Target, an RTX toxin-activating lysine-acyltransferase from Rhodobacterales: MASEKEKGAAQSGSLPSSAVLGEMVWLYSMSELHRTWPMGSIHQWLLPALMHKQYRIYHKGKKPVGLITWARMSKEVETAYVRNTKSLQPKDWNSGGRLWGLDLIAPFGDGKRIIQDLRTNVFPNEVGRFLRVRKGDDTMRIMYVHGVKAIDKARDHKQNPTVDLGVVQ

Starting minibinder, 74 residues: MKKIIQEKEYFIFVETDEGNFVEVDLTVIYDDGTVSEYSKLIKTSGLDLDDNYFDVIQFIDNLSAEEVVALKKQ

Modelled complex:
């Protein structure tokens, strides 16, 4: 009795990581954007989130319905990332104080609940950044959002801008 | 013709007694170094929360820089 409980508890520590990855990959497969990505995307975008514990998975009952992953970048890491998103190495995911959402996946319509949780409970005092890319368009789009307690930081957003790539000599 | 190469989209959510709004501040950067800035206040209390960012994103994606300037003057 006691050894079976202890064995189950110990296995939970190692099994939850692979089970969590399984839910992340399943959500990738349900996303029209992510389902076409190569297997290397798991190593690039999911494993570092899992290792840093910089993710949140949302459920309805036992069903995973949403995923958010994030990084906290230094200015130097952010500069490289916006020029080439694949420059982001595993160690870079917690390199500074600049909060970046990387994946936000809600394939079953749960985006409202996820955004409300992020702004209210996860990042209430922060300004967040997302990179938006449109098909067939090389324009870089940086979206800035804020937690419910961070409106003053959001209004001061121009004081710490993301690097401008458009300055041409 | 100058080309847009970067857009910075700032979403500032404001809750008031008269309703909920999002202020959308857009900075548009062109390949010749020109920078245009726009601001629009959009009432969100009638929008689906799933679509607050997505509806605003779609609205912005369908505008040219000149159209955003025209909206700012209203």
């Amino acid at each position: 009795m006691a050894s079976e409980k202890e064995k189950g508890a110990a296995q939970s520590g190692s099994l939850p990581s692979s089970a969590v990855l399984g839910e992340m990959v399943w959500l990738y497969s349900m996303s029209e954007l992510h389902r076409t990505w190569p297997m290397g995307s798991i190593h690039q975008w999911l494993l570092p989130a899992l290792m840093h514990k910089q993710y949140r998975i949302y459920h309805k009952g036992k069903k995973p319905v949403g995923l958010i992953t994030w990084a906290r970048m230094s200015k130097e890491v952010e500069t490289a990332y916006v020029r080439n998103t694949k420059s982001l190495q595993p160690k870079d995911w917690n390199s500074g104080g600049r909060l970046w959402g990387l994946d936000l996946i809600a394939p079953f319509g749960d985006g409202k609940r996820i955004i409300q949780d992020l702004r209210t409970n996860v990042f209430p005092n922060e300004v967040g950044r997302f990179l938006r890319v449109r098909k067939g368009d090389d324009t870089m789009r940086i979206m800035y959002v804020h937690g419910v307690k961070a409106i003053d930081k959001a209004r001061d957003h121009k004081q710490n801008p993301t690097v401008d790539l458009g300055v041409v000599q | 013709m100058k080309k847009i190469i970067q857009e910075k989209e700032y979403f500032i959510f404001v809750e008031t007694d008269e309703g909920n709004f999002v202020e959308v501040d857009l900075t548009v950067i062109y390949d010749d170094g020109t920078v245009s800035e726009y601001s629009k206040l959009i009432k969100t209390s009638g929008l689906d929360l799933d679509d607050n960012y997505f509806d605003v994103i779609q609205f912005i994606d369908n505008l040219s820089a000149e159209e955003v300037v025209a909206l700012k003057k209203q």

The site centers on a target strand running from Met140 to His146, which pairs backbone to backbone with the binder's first strand. Around it lie target Arg132, Arg134 and Asp138, and helices bearing Ile115, Arg119, Ile151 and Arg155, several within reach of the binder's first helix. Every structure and binding effect here is computed, not measured.

Each mutant is compared with the parent, the best design so far. Edits always refer to the binder.

## Mutant 1: I12S+V14S

Q: On the binder's first strand, Ile12 rests against target Ile151 and Arg155, and Val14 grazes both. With I12S+V14S, how would the binder fare against the parent?

A: Far worse, by prediction. No reliable bound arrangement emerges. Small, polar serines probably leave this patch without nonpolar cover, though neither edit is tested alone.

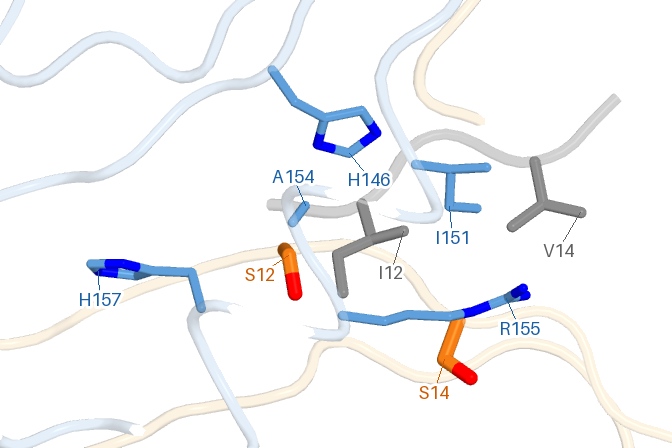
I12S+V14S near target Ile151, Ala154 and Arg155, with old side chains gray, new ones orange and target residues blue. These views use one predicted model apiece and draw its polar contacts as dashes; some don't hold up in repeat predictions, and the text doesn't count them.

## Mutant 2: K8Q

Q: Binder Lys8, on the same strand, lies against target Tyr144. Is predicted binding better after K8Q, or not?

A: Not better; about the same. The binder shifts, but Gln8 still meets Tyr144, suggesting that this contact needs no positive charge.

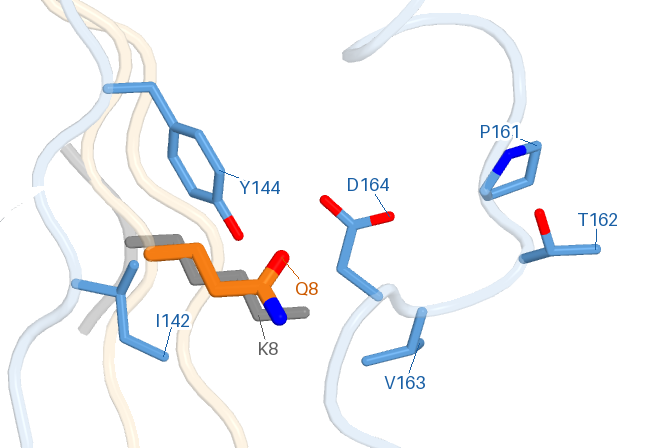
K8Q with target Ile142, Tyr144 and Val163.

## Mutant 3: Y10F

Q: Binder Tyr10 touches target Tyr144 and His157. If you tried Y10F, what would you anticipate?

A: A predicted decline. Phe10 keeps both neighbors and adds target Lys158, while the binder moves and its Asp61 loses a salt bridge to target Arg134. The hydroxyl may suit these polar surroundings, but the contacts show no specific role for it.

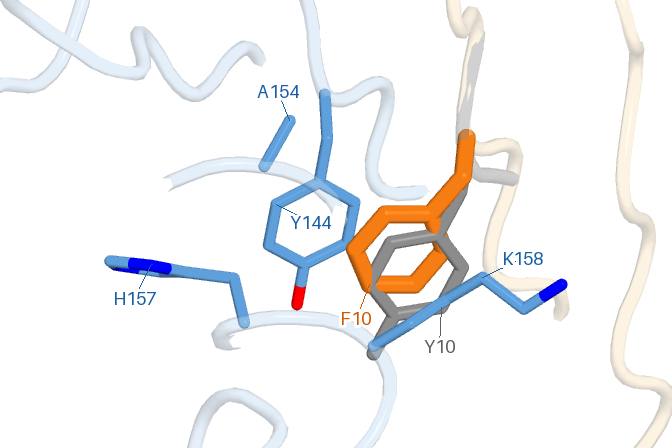
Y10F with target Tyr144, His157 and Lys158.

## Mutant 4: K8I+E23A

Q: Binder Lys8 contacts target Tyr144, and Glu23, on the second strand, forms a salt bridge with target Arg155. In what direction, if any, would K8I+E23A move binding?

A: Downward, in the model. Ile8 still touches Tyr144, but Ala23 makes no lasting contact, and the repositioned binder also loses the bridge from Asp61 to target Arg134. Removing the acid beside Arg155 is a plausible cause, though Ile8 may contribute.

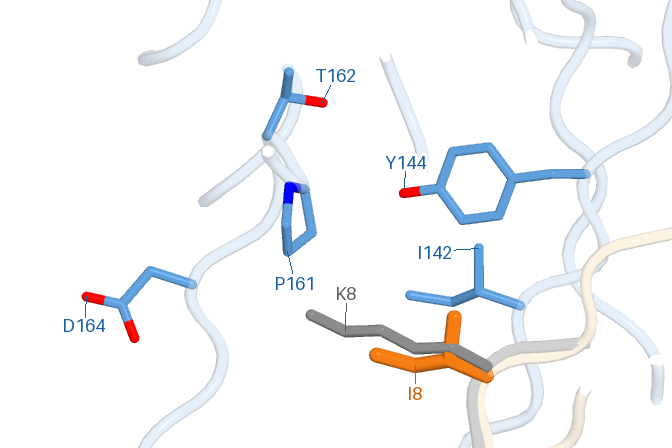
K8I with target Ile142, Tyr144 and Pro161.

## Mutant 5: Q6V+E7L

Q: Binder Gln6 leans on target Met140. Glu7 touches target Thr139, forms a salt bridge with Arg141, and makes backbone hydrogen bonds to Met140 and Ile142. Is Q6V+E7L expected to keep, gain or lose binding?

A: It is likely to gain, and becomes the parent. Val6 stays on Met140, while Leu7 keeps the backbone bonds and lies along Arg141. The binder resettles, again without the bridge from Asp61 to target Arg134, so that loss alone hardly explains the earlier declines. Nonpolar side chains may be easier to bury here, but the edits share the credit.

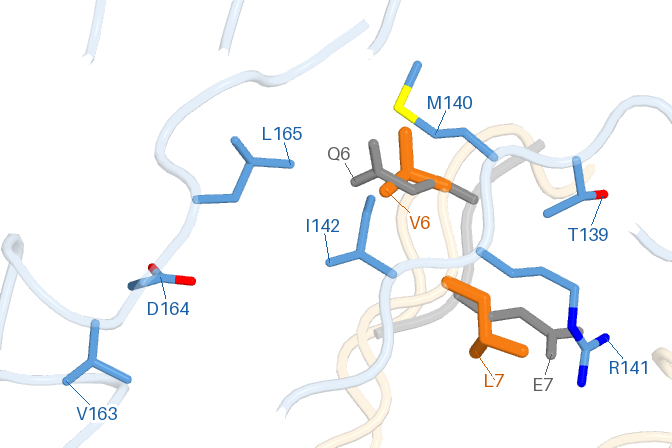
Q6V+E7L with target Met140, Arg141 and Ile142.

## Mutant 6: V6F

Q: The parent's Val6 touches target Met140. Were the binder to carry V6F, how would it fare?

A: Likely worse. Phe6 reaches target Val82, Ile142 and Leu165 as well as Met140, and the binder changes position. The ring perhaps gains these neighbors at the cost of a well-seated strand.

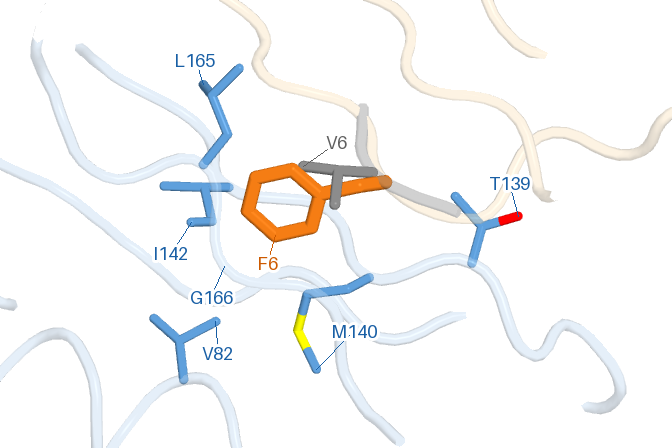
V6F with target Val82, Met140, Ile142 and Leu165.

## Mutant 7: Y10V+I12H

Q: Binder Tyr10 sits against target Tyr144 and His157, and Ile12 against Ile151 and Arg155. Does Y10V+I12H improve predicted binding?

A: No, it's worse. Val10 moves to target Ala154 and Arg155, while His12 hydrogen-bonds to Arg155 but leaves Ile151. Binder residues 3, 4 and 6 lose their hold on target Asp138, Thr139 and Met140. One or both edits seem to unseat the strand's opposite end.

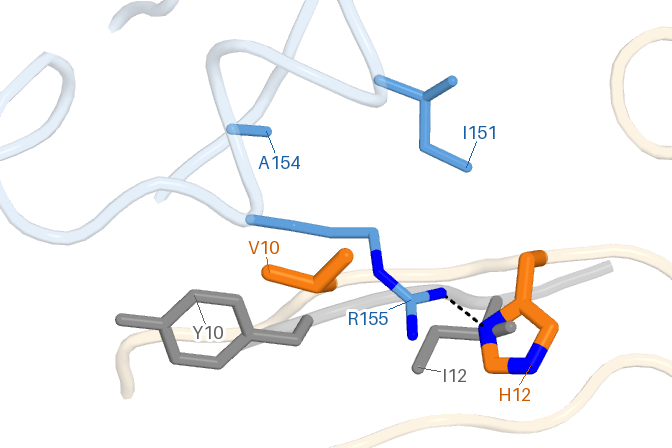
Y10V+I12H near target Ile151, Ala154 and Arg155, with the old binder overlaid on the new pose.

## Mutant 8: I12M

Q: Binder Ile12 nestles against target Ile151 and Arg155. What would you anticipate from I12M alone?

A: A large predicted decline. Met12 only brushes those residues, and the displaced binder loses hydrogen bonds to target Thr139 and Met140. Being nonpolar is apparently not enough. Isoleucine's branched, strand-favoring shape may be what counts, which also fits the serine and histidine mutants.

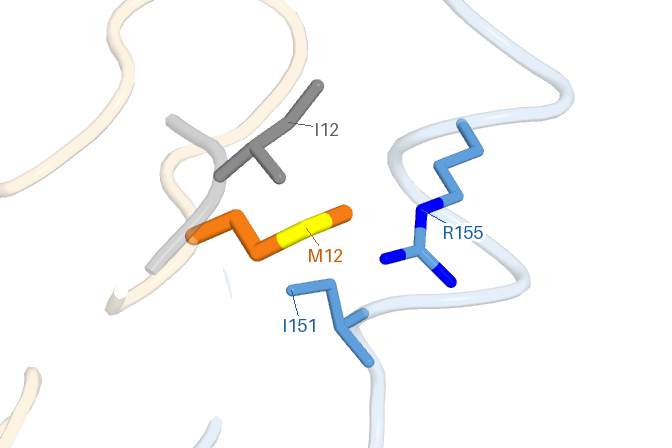
I12M near target Ile151 and Arg155, with the old binder overlaid on the new pose.

## Mutant 9: D50H+L63W

Q: In the binder's loops, Asp50 has no stable target contact, and Leu63 has a backbone hydrogen bond with target Arg134. Which way would D50H+L63W move binding?

A: It stays about level in the prediction. Neither new residue engages the target consistently, and binder Asp61 now touches Arg134. These positions are probably peripheral.

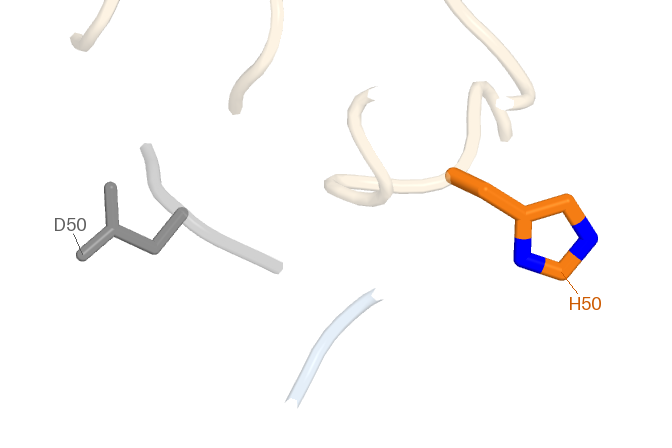
D50H, with the old binder overlaid on the new pose and no target residue close enough to draw.

## Mutant 10: E9M

Q: Binder Glu9, in the middle of the paired strand, forms salt bridges with target Arg132 and Arg141 and backbone bonds with Ile142 and Tyr144. Should we expect E9M to keep, gain or lose binding?

A: A large gain is predicted, and this becomes the parent. Met9 keeps the backbone bonds and settles against target Arg141 and Met143, which binder Asp61 now touches too. Burying a carboxylate means stripping away its water, so nonpolar contact with Met143 and the arginine's stem plausibly outweighs the lost bridges.

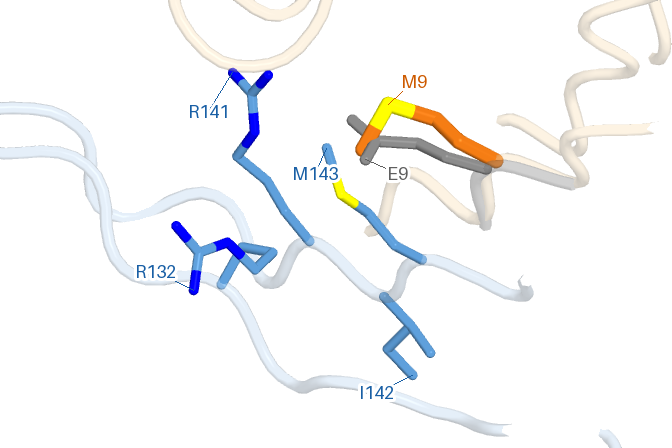
E9M with target Arg132, Arg141 and Met143.

## Mutant 11: I4D+Y30F

Q: Binder Ile4, just before the first strand, has a backbone hydrogen bond with target Thr139. Tyr30, on the second strand, has no persistent contact. How would I4D+Y30F fare against the parent?

A: Likely far worse. Asp4 forms a salt bridge with target Arg83 but sits near the like charge of Asp138, which loses its bridge to binder Lys3. Binder Tyr53 also leaves target Arg119 and Val145. Repulsion is a reasonable suspect, although Phe30, still away from the target, could affect the fold.

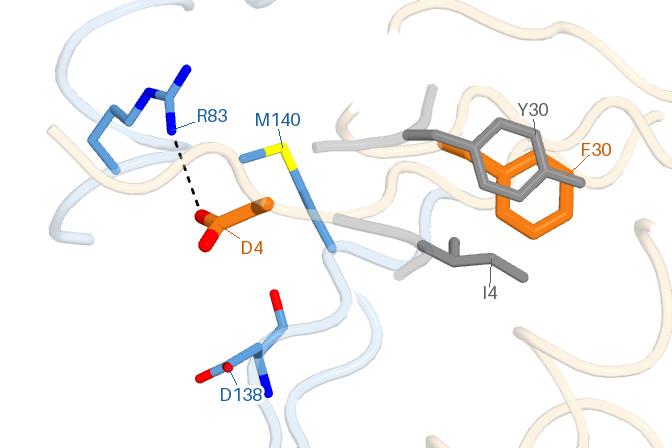
I4D+Y30F with target Arg83, Asp138 and Met140, the old binder overlaid on the new pose.

## Mutant 12: M9I+D61E

Q: Binder Met9 contacts target Arg141 and Met143. Asp61, on the first helix, bridges to target Arg132 and touches Met143. Is modelled binding better after M9I+D61E?

A: No, it is roughly unchanged. Ile9 keeps Met143 and the strand pairing, though not the Arg141 contact. Glu61 keeps both partners and adds a backbone hydrogen bond with target Arg134. Preserving nonpolar character at 9 and an acid at 61 may suffice.

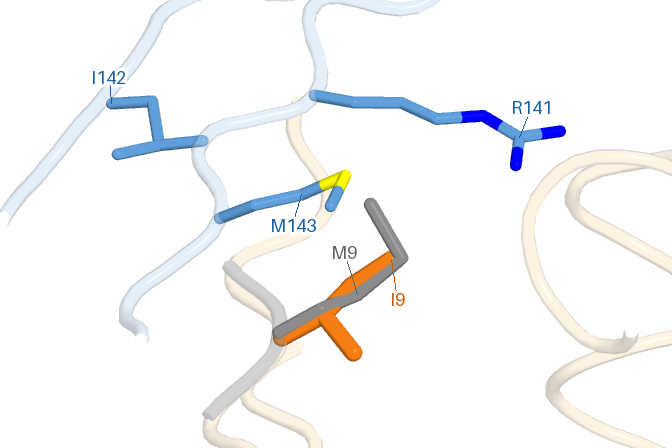
M9I with target Arg141, Ile142 and Met143.

## Mutant 13: V14A+D50P

Q: Binder Val14 skims target Arg155, and Asp50 makes no regular contact. What would you anticipate from V14A+D50P?

A: Essentially no predicted change. Ala14 still skims Arg155, and Pro50 lightly meets target Gln116 and Arg119. Both positions seem marginal, which points toward Ile12 as the more important loss in the first mutant.

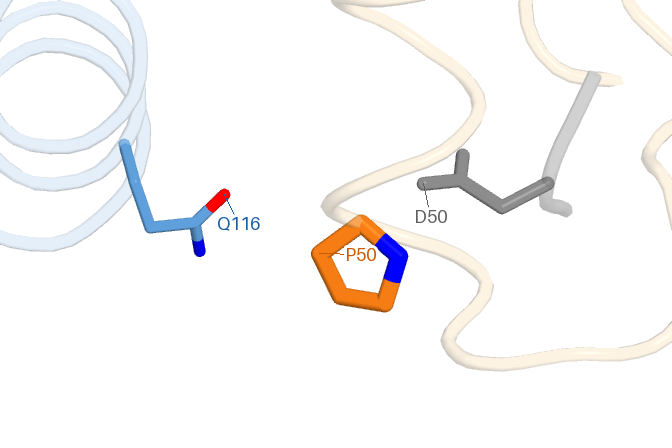
D50P near target Gln116, with the old binder overlaid on the new pose.

## Mutant 14: F11V+I60H

Q: Binder Phe11 covers target Met143 and pairs its backbone with Tyr144. Ile60, on the first helix, has a backbone hydrogen bond with target Arg141. Where would F11V+I60H take binding?

A: Sharply downward, the model says. Val11 retains both contacts, but His60 has no steady partner, and binder Tyr53 and Asp61 leave target Arg119 and Met143, respectively. The smaller valine or the polar histidine may loosen the seating of the helix; this mutant cannot separate them.

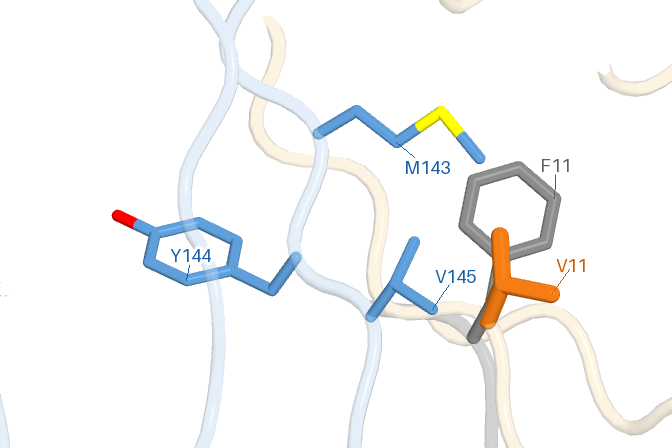
F11V with target Met143, Tyr144 and Val145.

## Mutant 15: F13V

Q: Binder Phe13, toward the end of the first strand, makes a backbone hydrogen bond to target His146. Is F13V expected to keep, gain or lose binding?

A: It is likely to keep it. Val13 preserves the bond and touches target His146 and Ile151, so the aromatic ring appears dispensable.

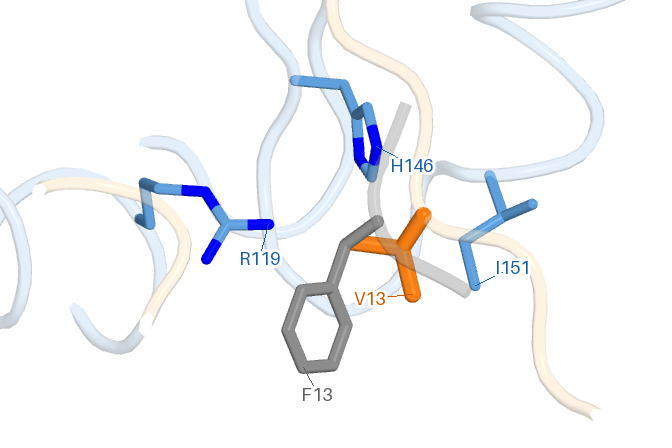
F13V with target Arg119, His146 and Ile151.

## What this target wants

The best design carries Q6V+E7L+E9M and is predicted to bind far better than the start.

Final sequence: MKKIIVLKMYFIFVETDEGNFVEVDLTVIYDDGTVSEYSKLIKTSGLDLDDNYFDVIQFIDNLSAEEVVALKKQ

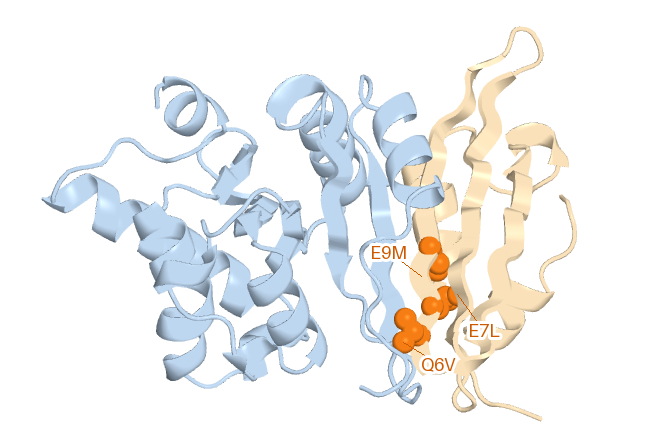
The final complex, with the target pale blue, the binder pale orange and side chains that differ from the start as orange spheres.

The predictions favor a binder strand paired with target Met140 through Tyr144 and carrying nonpolar side chains. The clearest preference is methionine over glutamate at binder position 9, against target Arg141 and Met143; isoleucine also serves alongside Glu61. Val6 and Leu7 are favored together. A nearby arginine does not always call for an acid.

They also favor keeping binder Tyr10 by target Tyr144 and His157, and branched Ile12 by target Arg155. Evidence from paired edits supports, less firmly, Phe11 over target Met143, Ile60 in the helix and an acid at 23 facing target Arg155. Binder Tyr53 and Phe54 supply untested aromatic contacts around target Arg119 and Ile115. Positions 8, 13, 14, 50 and 63 tolerate at least some change.

The predictions argue against a bulky ring at binder position 6, phenylalanine at 10, replacing Ile12 even with methionine, and probably an acid at 4 beside target Asp138.